The target is an S8 family serine peptidase from Enterobacteriaceae, possibly a single domain of it: MKIITLFMIFFLTSCTTHNEQKTYENTERVIVTYSEGSKSIILADASRAGLPVVYEMNNMNIVVLSIPEKNVEQVIKRLESLDGVLGVQKDRKEVSLQ

The starting binder is a 123-residue nanobody, numbered sequentially along its chain: QVQLVESGGGLVQAGGSLRLSCAASGRTSGIFIMGWFRQAPGKERESVAAINISTGKTHYADSVKGRFTISRDNSKNTVYLQMNSLKPEDTAVYYCAAIGLPRGGDRPVKQYWGQGTQVTVSS

Backbone model:
């Protein structure tokens, strides 16, 4: 009985791993400029929200995140509200539009 | 491409004031952050102050907070650093920096640096 329950839980867990299909299909890069000492706040928020870090420019206090296009406005507003964020700028999403 | 030209550095006695200017020229329409960094001999470059060009939001290093003020004149594409109550510890080369979105290509974000201006604070 317990073995069947564990198998069912494992099967359900496998079915819910479609978060790994959170591809960057129709994604937008955003540039987050942070004050010195605030990088960890932005990275923690990105990790919790499942947002990949695309690029960092530590000498300029920048981190670039990839955000699903449908969520981008909501995420920008949230990022701008974080302590230590100086600004959030949309990058061009035209890597495919080159 | 963006060129940044600093001015206003010099020698000043402790307790004195200086005002640095940084004029941006070229394709400035993509710039969204401007600021000041400094580097003293034998030390790493450190952030001093920054301003968001669009919102006016500012940030200062703790060591200069209350003494330095960053501002922007949008009509001149120029930022200023008003430095008051200067200390010998403020002696450094001060660099203007900008962050912008140049035309599309390999790197959507670009950083630009000025040549630097020397500030020397004598005791």
């Amino acid at each position: 009985m317990k073995i069947i329950t564990l198998f069912m839980i494992f099967f359900l867990t496998s079915c819910t791993t479609h978060n790994e299909q959170k591809t960057y299909e129709n994604t937008e890069r955003v540039i987050v400029t942070y004050s010195e000492g605030s990088k960890s706040i932005i990275l923690a928020d990105a990790s919790r929200a499942g947002l990949p870090v695309v690029y960092e420019m530590n000498n300029m206090n920048i981190v670039v995140l990839s955000i699903p296009e449908k969520n981008v406005e909501q995420v920008i507003k949230r990022l701008e509200s974080l302590d230590g964020v100086l600004g959030v700028q949309k990058d061009r999403k035209e890597v495919s539009l080159q | 491409q963006v060129q940044l030209v600093e001015s206003g550095g010099g020698l000043v006695q402790a307790g004195g004031s200086l005002r640095l200017s940084c004029a941006a020229s070229g394709r400035t329409s993509g710039i969204f952050i401007m600021g000041w960094f400094r580097q003293a001999p034998g030390k790493e470059r450190e952030s001093v102050a920054a301003i968001n060009i669009s919102t006016g939001k500012t940030h200062y290093a703790d060591s200069v907070k209350g003494r330095f003020t960053i501002s922007r004149d949008n009509s001149k594409n120029t930022v200023y650093l008003q430095m008051n109550s200067l200390k010998p510890e403020d002696t450094a080369v001060y660099y203007c920096a900008a962050i912008g979105l140049p035309r599309g290509g390999d790197r959507p974000v670009k950083q630009y640096w000025g040549q630097g201006t020397q500030v020397t604070v004598s005791s």

The site lies mainly on the target's strands, where Ile31, Tyr55, Met57, Ile62, Val64 and Leu86 offer hydrophobic surface alongside Thr33 and Gln89. Neighboring loops add Met60, Val85 and Asp91, and a helix adds Glu80. The nanobody meets it with all three CDR loops and some framework.

Every structure and binding effect here is computed rather than measured. Each variant makes one swap in the reference, meaning the best design so far.

## Position 102, CDR3

Problem: If we swap in P102A, does the binder hold onto the target any differently?

Solution: Yes, it is predicted to hold on better, and this variant becomes the reference. Neither proline nor alanine makes a lasting contact here, but the binder shifts. Its Pro108 reaches the target's Ile31 and Val64, while its Phe32 and Leu101 leave Ile31. Removing proline's backbone constraint may let the loop settle more favorably.

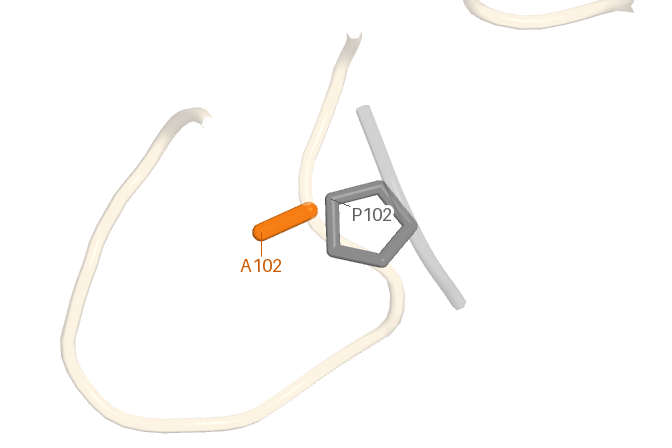
P102A, with the old side chain gray and the new one orange; target residues, blue in these close-ups, are too distant to appear. Each close-up shows one of several predicted models, with close polar atoms joined by dashes; the discussion ignores those that don't recur across predictions.

## Position 52, CDR2

Problem: What happens to affinity when N52Y is introduced?

Solution: Predicted affinity falls. The binder's Asn52 hydrogen-bonds to the backbone of target Leu86, whereas tyrosine only rests against Leu86 and Gly87. Other contacts rearrange too, but the exposed backbone seems to suit a small polar partner better than a bulky ring.

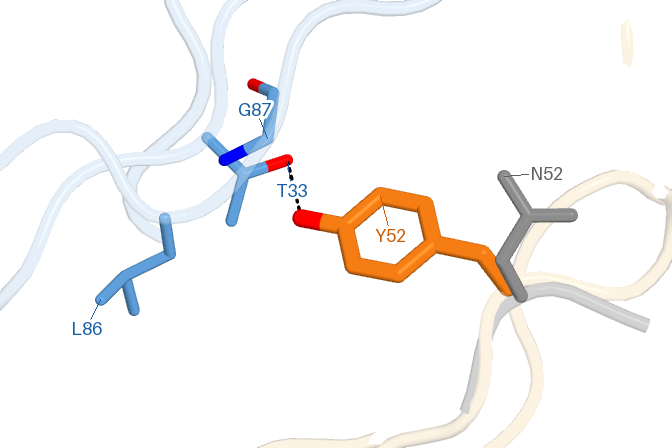
N52Y beside target Thr33, Leu86 and Gly87, with the old binder overlaid on the new pose.

## Position 50, CDR2

Problem: For binding, is A50F an upgrade or a downgrade?

Solution: A predicted downgrade. Alanine grazes the target's Leu86, while phenylalanine finds no stable partner, and binder Pro108 loses target Met57. The extra bulk may disturb the fit without adding useful surface.

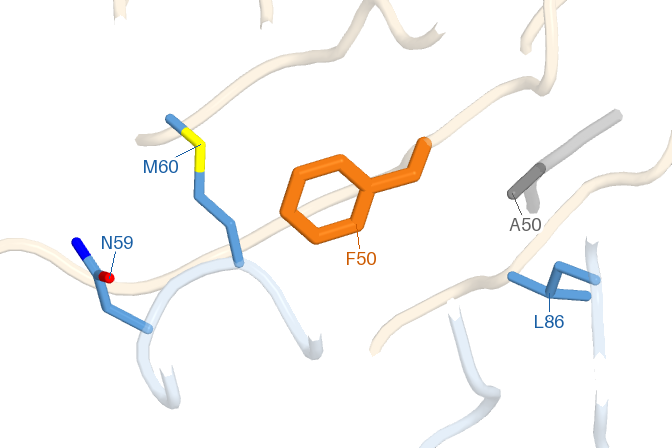
A50F near target Asn59, Met60 and Leu86.

## Position 57, CDR2

Problem: Should we prioritize K57N when choosing binders to make?

Solution: No, predicted binding falls. The binder's Lys57 lies against target Leu86 and hydrogen-bonds to the backbone of Val85. Asparagine loses that bond and only brushes Leu86, probably because it lacks lysine's reach.

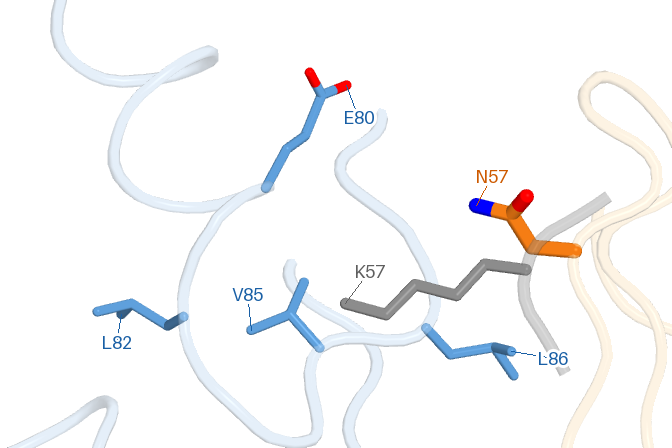
K57N with target Glu80, Leu82, Val85 and Leu86.

## Position 101, CDR3

Problem: What is the likely effect of L101I?

Solution: Likely a loss in predicted binding. Leucine touches the target's Gln89 and Arg92, but isoleucine keeps only Arg92. The binder's Asn52 also loses its hydrogen bond, and its Pro108 leaves target Ile31 and Met57. Branching closer to the backbone may reshape the loop enough to unsettle these contacts.

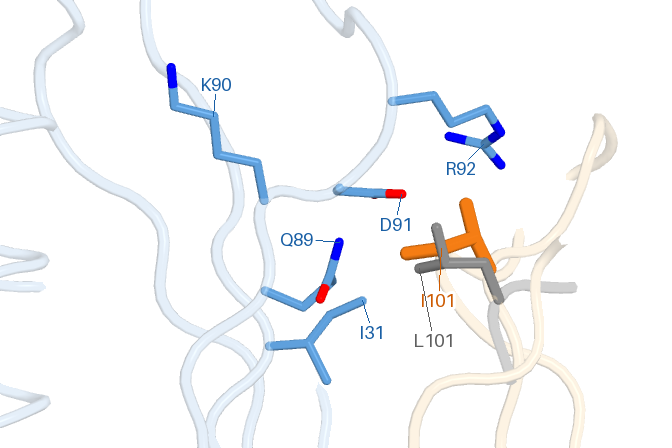
L101I with target Ile31, Gln89, Lys90, Asp91 and Arg92.

## Position 33, CDR1

Problem: Does I33P change the binder's hold on the target?

Solution: Yes, it loses much of its predicted hold. Isoleucine spans the target's Thr33 and Leu86, while proline reaches only Thr33. The binder moves, and its Pro108 and Val109 give up hydrophobic contacts. Both proline's shorter reach and its restricted backbone could contribute.

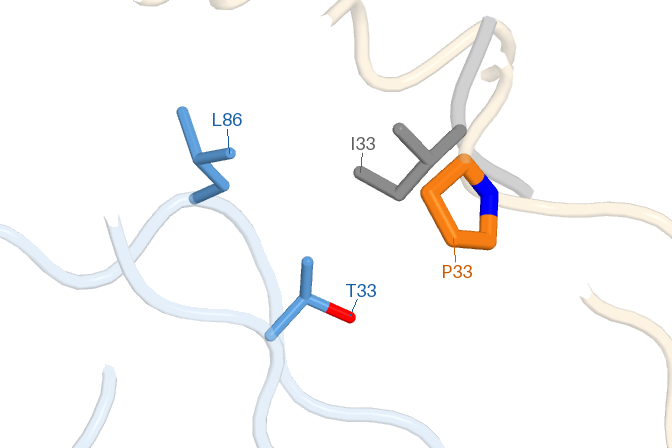
I33P against target Thr33 and Leu86.

## Position 105, CDR3

Problem: How does affinity respond to G105I?

Solution: Computed affinity falls. Glycine only skims the target's Lys93. With isoleucine, the binder's backbone hydrogen-bonds to target Arg29, but its Val109 loses target Met60. The loop may need glycine's flexibility more than it needs another hydrogen bond.

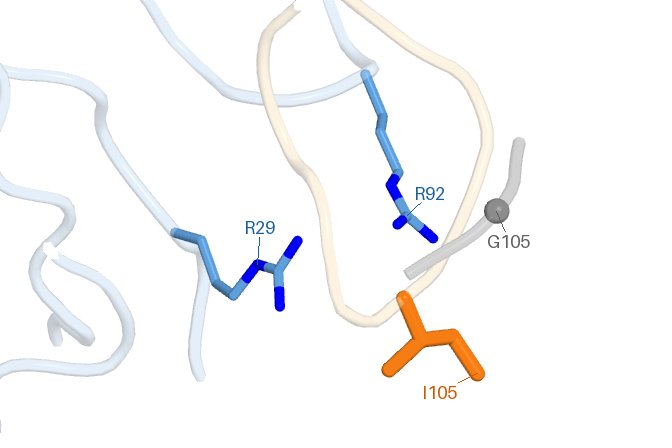
G105I near target Arg29 and Arg92, with the old binder overlaid on the new pose.

## Position 107, CDR3

Problem: Is R107Y a step up or down for binding?

Solution: Neither; it is a sideways move in the predictions, and the reference keeps arginine. Both side chains lie against the target's Met57, and binder Phe32 regains target Ile31. A ring apparently serves as well as arginine's long chain, suggesting that the charge matters little.

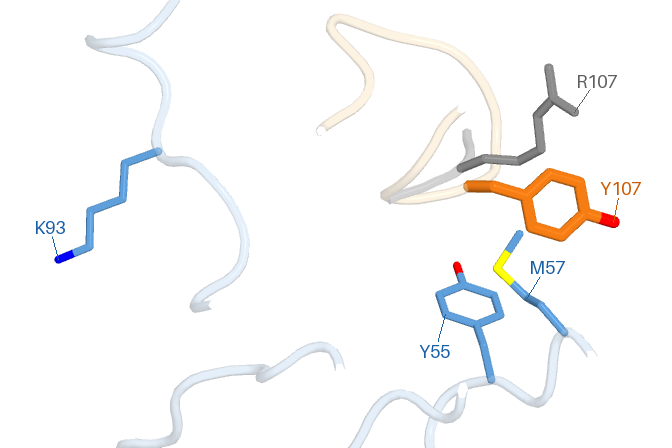
R107Y with target Tyr55, Met57 and Lys93.

## Position 32, CDR1

Problem: Does F32P deserve priority?

Solution: No, binding is expected to fall. Proline keeps phenylalanine's contact with the target's Gln89, but the binder repositions. Its Gln111 gains target Met57, while its Pro108 loses that residue and its Val109 loses target Met60. The cost may come from a constrained CDR1 changing how the whole binder sits.

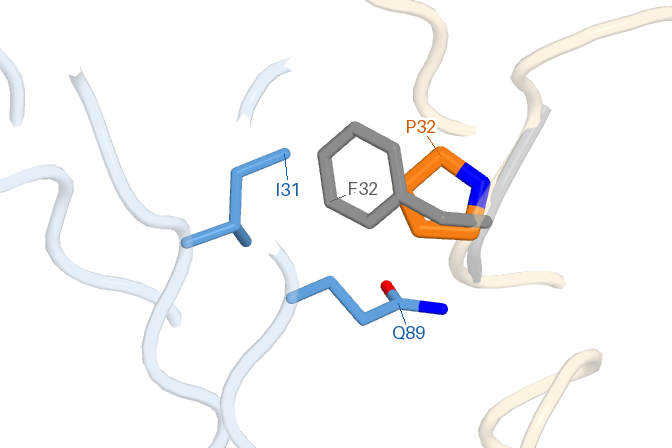
F32P near target Ile31 and Gln89, with the old binder overlaid on the new pose.

## Position 99, CDR3

Problem: What is I99L likely to do?

Solution: It brings a predicted gain in binding and joins P102A in the reference. Isoleucine contacts the target's Ile62, whereas leucine turns to Met60, which binder Val109 releases. A side chain unbranched near the backbone may fit better beside Met60, though this exchange of contacts does not fully explain the gain.

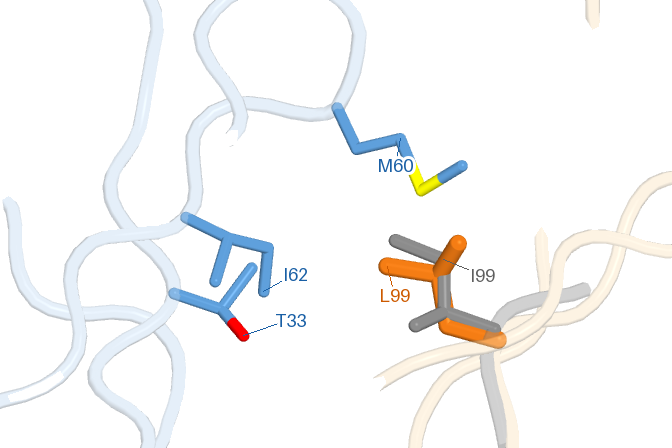
I99L among target Thr33, Met60 and Ile62.

## Position 109, CDR3

Problem: If we swap in V109Y, does the binder's grip change?

Solution: Yes, the modelled grip weakens sharply. Valine nestles among the target's Ile31, Met57 and Ile62. Tyrosine keeps Met57 and Ile62 but trades Ile31 for Val64. Its size or its hydroxyl could be the trouble in this hydrophobic patch, and this variant alone cannot say which.

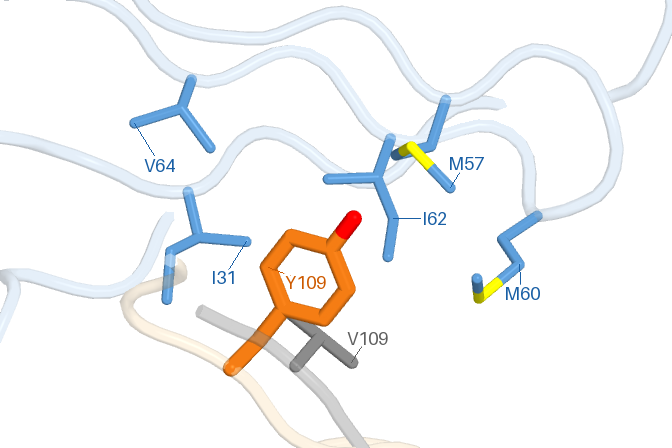
V109Y among target Ile31, Met57, Met60, Ile62 and Val64.

## Position 109 again

Problem: What happens to affinity with V109F?

Solution: Predicted affinity holds steady, so valine stays. Phenylalanine keeps valine's partners and adds target Tyr55 and Val64. Binder Pro108 gives up Tyr55, and the loop picks up contacts with target Arg29. Since a ring fits, tyrosine's hydroxyl is the likelier cause of its penalty. Touching more of the target does not guarantee an improvement, however.

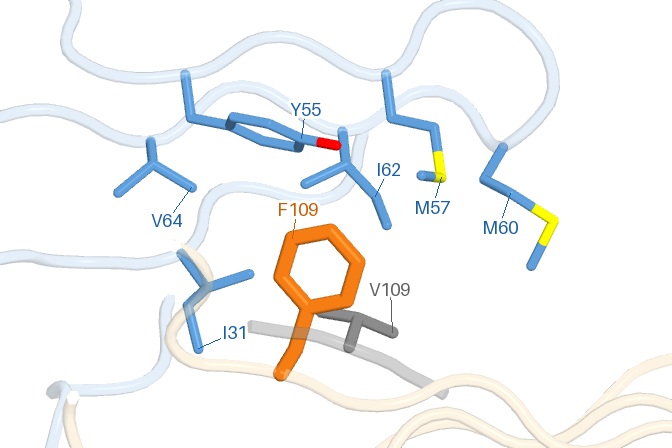
V109F among target Ile31, Tyr55, Met57, Met60, Ile62 and Val64.

## Position 99 again

Problem: For binding, is L99K an upgrade or a downgrade?

Solution: A predicted upgrade, and lysine replaces leucine in the reference. It keeps the contact with target Met60, adds Thr33 and hydrogen-bonds to Met60's backbone. Elsewhere, binder Lys57 gains a bond to the backbone of target Glu80, and binder His59 and Arg107 meet target Leu86 and Met57 respectively. Lysine plausibly does double duty, packing with its carbon chain while its amine reaches a backbone oxygen.

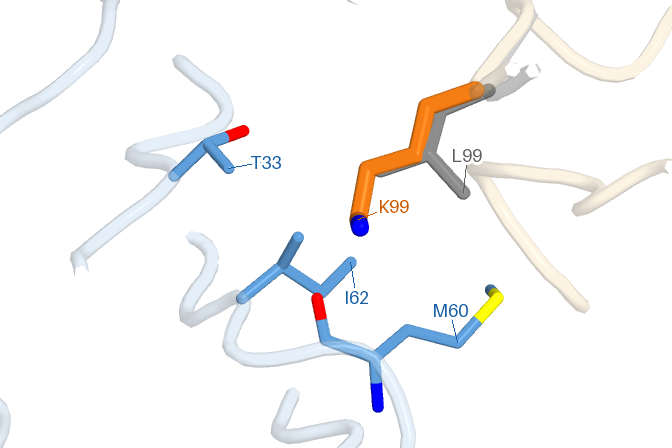
L99K among target Thr33, Met60 and Ile62.

## Back to position 109

Problem: Should V109T be high on our list to make?

Solution: No, predicted binding drops steeply. In the current reference, valine touches the target's Ile31, Met60 and Ile62, and threonine retains only Ile31. Binder Lys99 also stops packing against target Met60. Threonine is nearly valine's shape, with a hydroxyl replacing a methyl. Together with the tyrosine and phenylalanine results, this suggests that polarity matters more here than size.

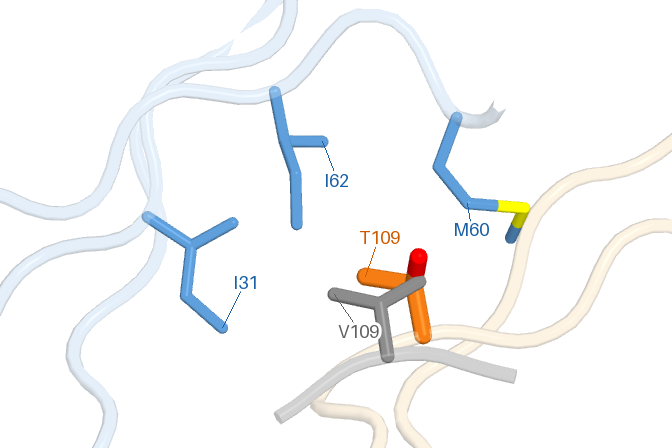
V109T beside target Ile31, Met60 and Ile62.

## Position 57 again

Problem: What is the likely effect of K57M?

Solution: Likely weaker binding, according to the prediction. The binder's lysine now hydrogen-bonds to the backbones of target Glu80 and Val85. Methionine settles against target Leu86 but makes neither bond. Methionine offers length and asparagine offers polarity, yet this position seems to need both.

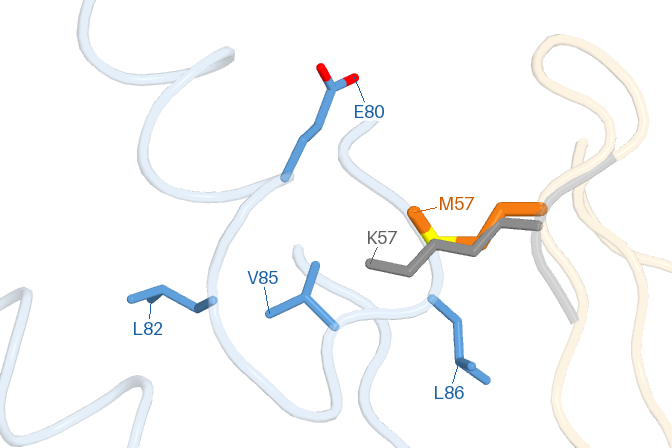
K57M with target Glu80, Leu82, Val85 and Leu86.

## Position 108, CDR3

Problem: Does the binder hold on any differently with P108F?

Solution: Yes, its computed hold is far weaker. Proline tucks against the target's Ile31, Tyr55, Met57 and Val64. Phenylalanine leaves that patch for Arg29, Asp91 and Arg92, charged residues to which it can offer no side-chain hydrogen bond. Hydrophobic packing appears to be lost with little in return.

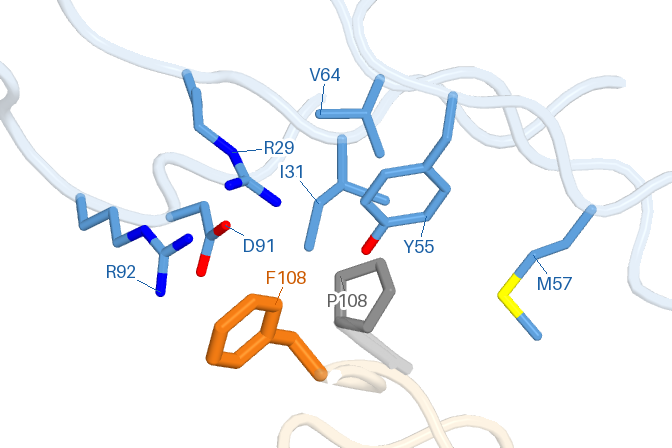
P108F with target Arg29, Ile31, Tyr55, Met57, Val64, Asp91 and Arg92.

## Position 107 again

Problem: What does R107K do to affinity?

Solution: Modelled affinity stays about level, and arginine remains. Lysine rests on the target's Met57 just as arginine and tyrosine do. Several large side chains seem able to supply this contact.

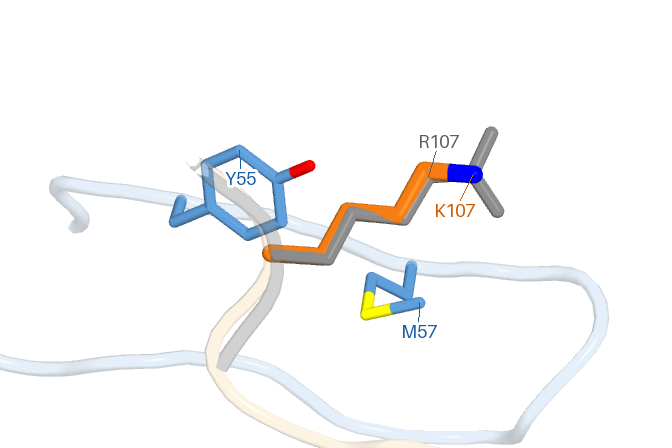
R107K beside target Tyr55 and Met57.

## Position 102 again

Problem: Is A102R an upgrade or a downgrade?

Solution: Neither, in predicted binding, so alanine stays. Alanine at most brushes the target's Lys93, and arginine has no consistent partner. This fits the idea that the earlier gain comes from removing proline rather than from anything particular to alanine.

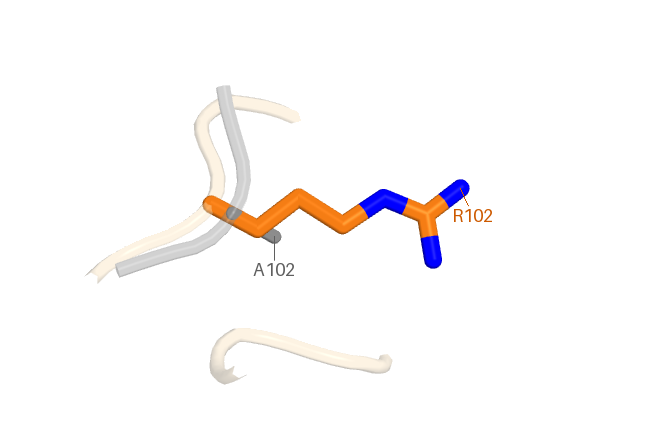
A102R, with no target residue near enough to draw.

## Position 108 again

Problem: Should we prioritize P108H?

Solution: There is no particular reason to; predicted binding is about unchanged, and proline stays. Like phenylalanine, histidine leaves the hydrophobic patch and lies against the target's Asp91 and Arg92, but it also hydrogen-bonds to Asp91. Binder Arg107 moves from target Met57 to Tyr55. The new bond may offset the lost packing, which would explain why the two rings fare so differently.

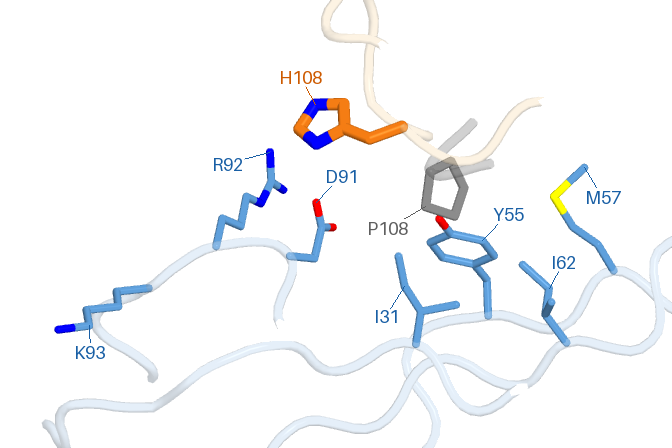
P108H with target Ile31, Tyr55, Met57, Ile62, Asp91, Arg92 and Lys93.

## What the target wants

The best design overall carries P102A and I99K, the latter reached by way of leucine. It is predicted to bind far better than the start, with moderate confidence in the modelled interface.

Its sequence is: QVQLVESGGGLVQAGGSLRLSCAASGRTSGIFIMGWFRQAPGKERESVAAINISTGKTHYADSVKGRFTISRDNSKNTVYLQMNSLKPEDTAVYYCAAKGLARGGDRPVKQYWGQGTQVTVSS

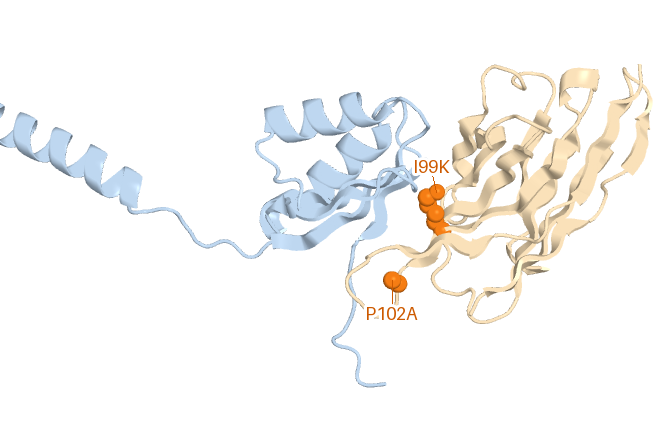
The final complex, with the target pale blue, the binder pale orange and the side chains that differ from the start as orange spheres.

The predictions favor a CDR3 that covers the target's hydrophobic patch of Ile31, Tyr55, Met57, Met60, Ile62 and Val64. Binder position 109 wants a nonpolar side chain, either valine or phenylalanine. Position 108 suits proline, although histidine does about as well by engaging target Asp91 instead. In CDR1, binder Ile33 extends the packing to target Thr33 and Leu86.

They also favor side chains that can hydrogen-bond to the target's backbone: binder Lys99 to Met60, Asn52 to Leu86, and Lys57 to Glu80 and Val85. Binder position 107 is more forgiving, accepting arginine, lysine or tyrosine, and position 102 accepts alanine or arginine.

In the binder, the predictions argue against hydroxyl groups at 109, phenylalanine at 108, proline at 32, 33 or 102, and swaps that give up the hydrogen bonds from 52 and 57. They also prefer the small Ala50 and Gly105 to the bulkier replacements tried, and leucine to isoleucine at 101.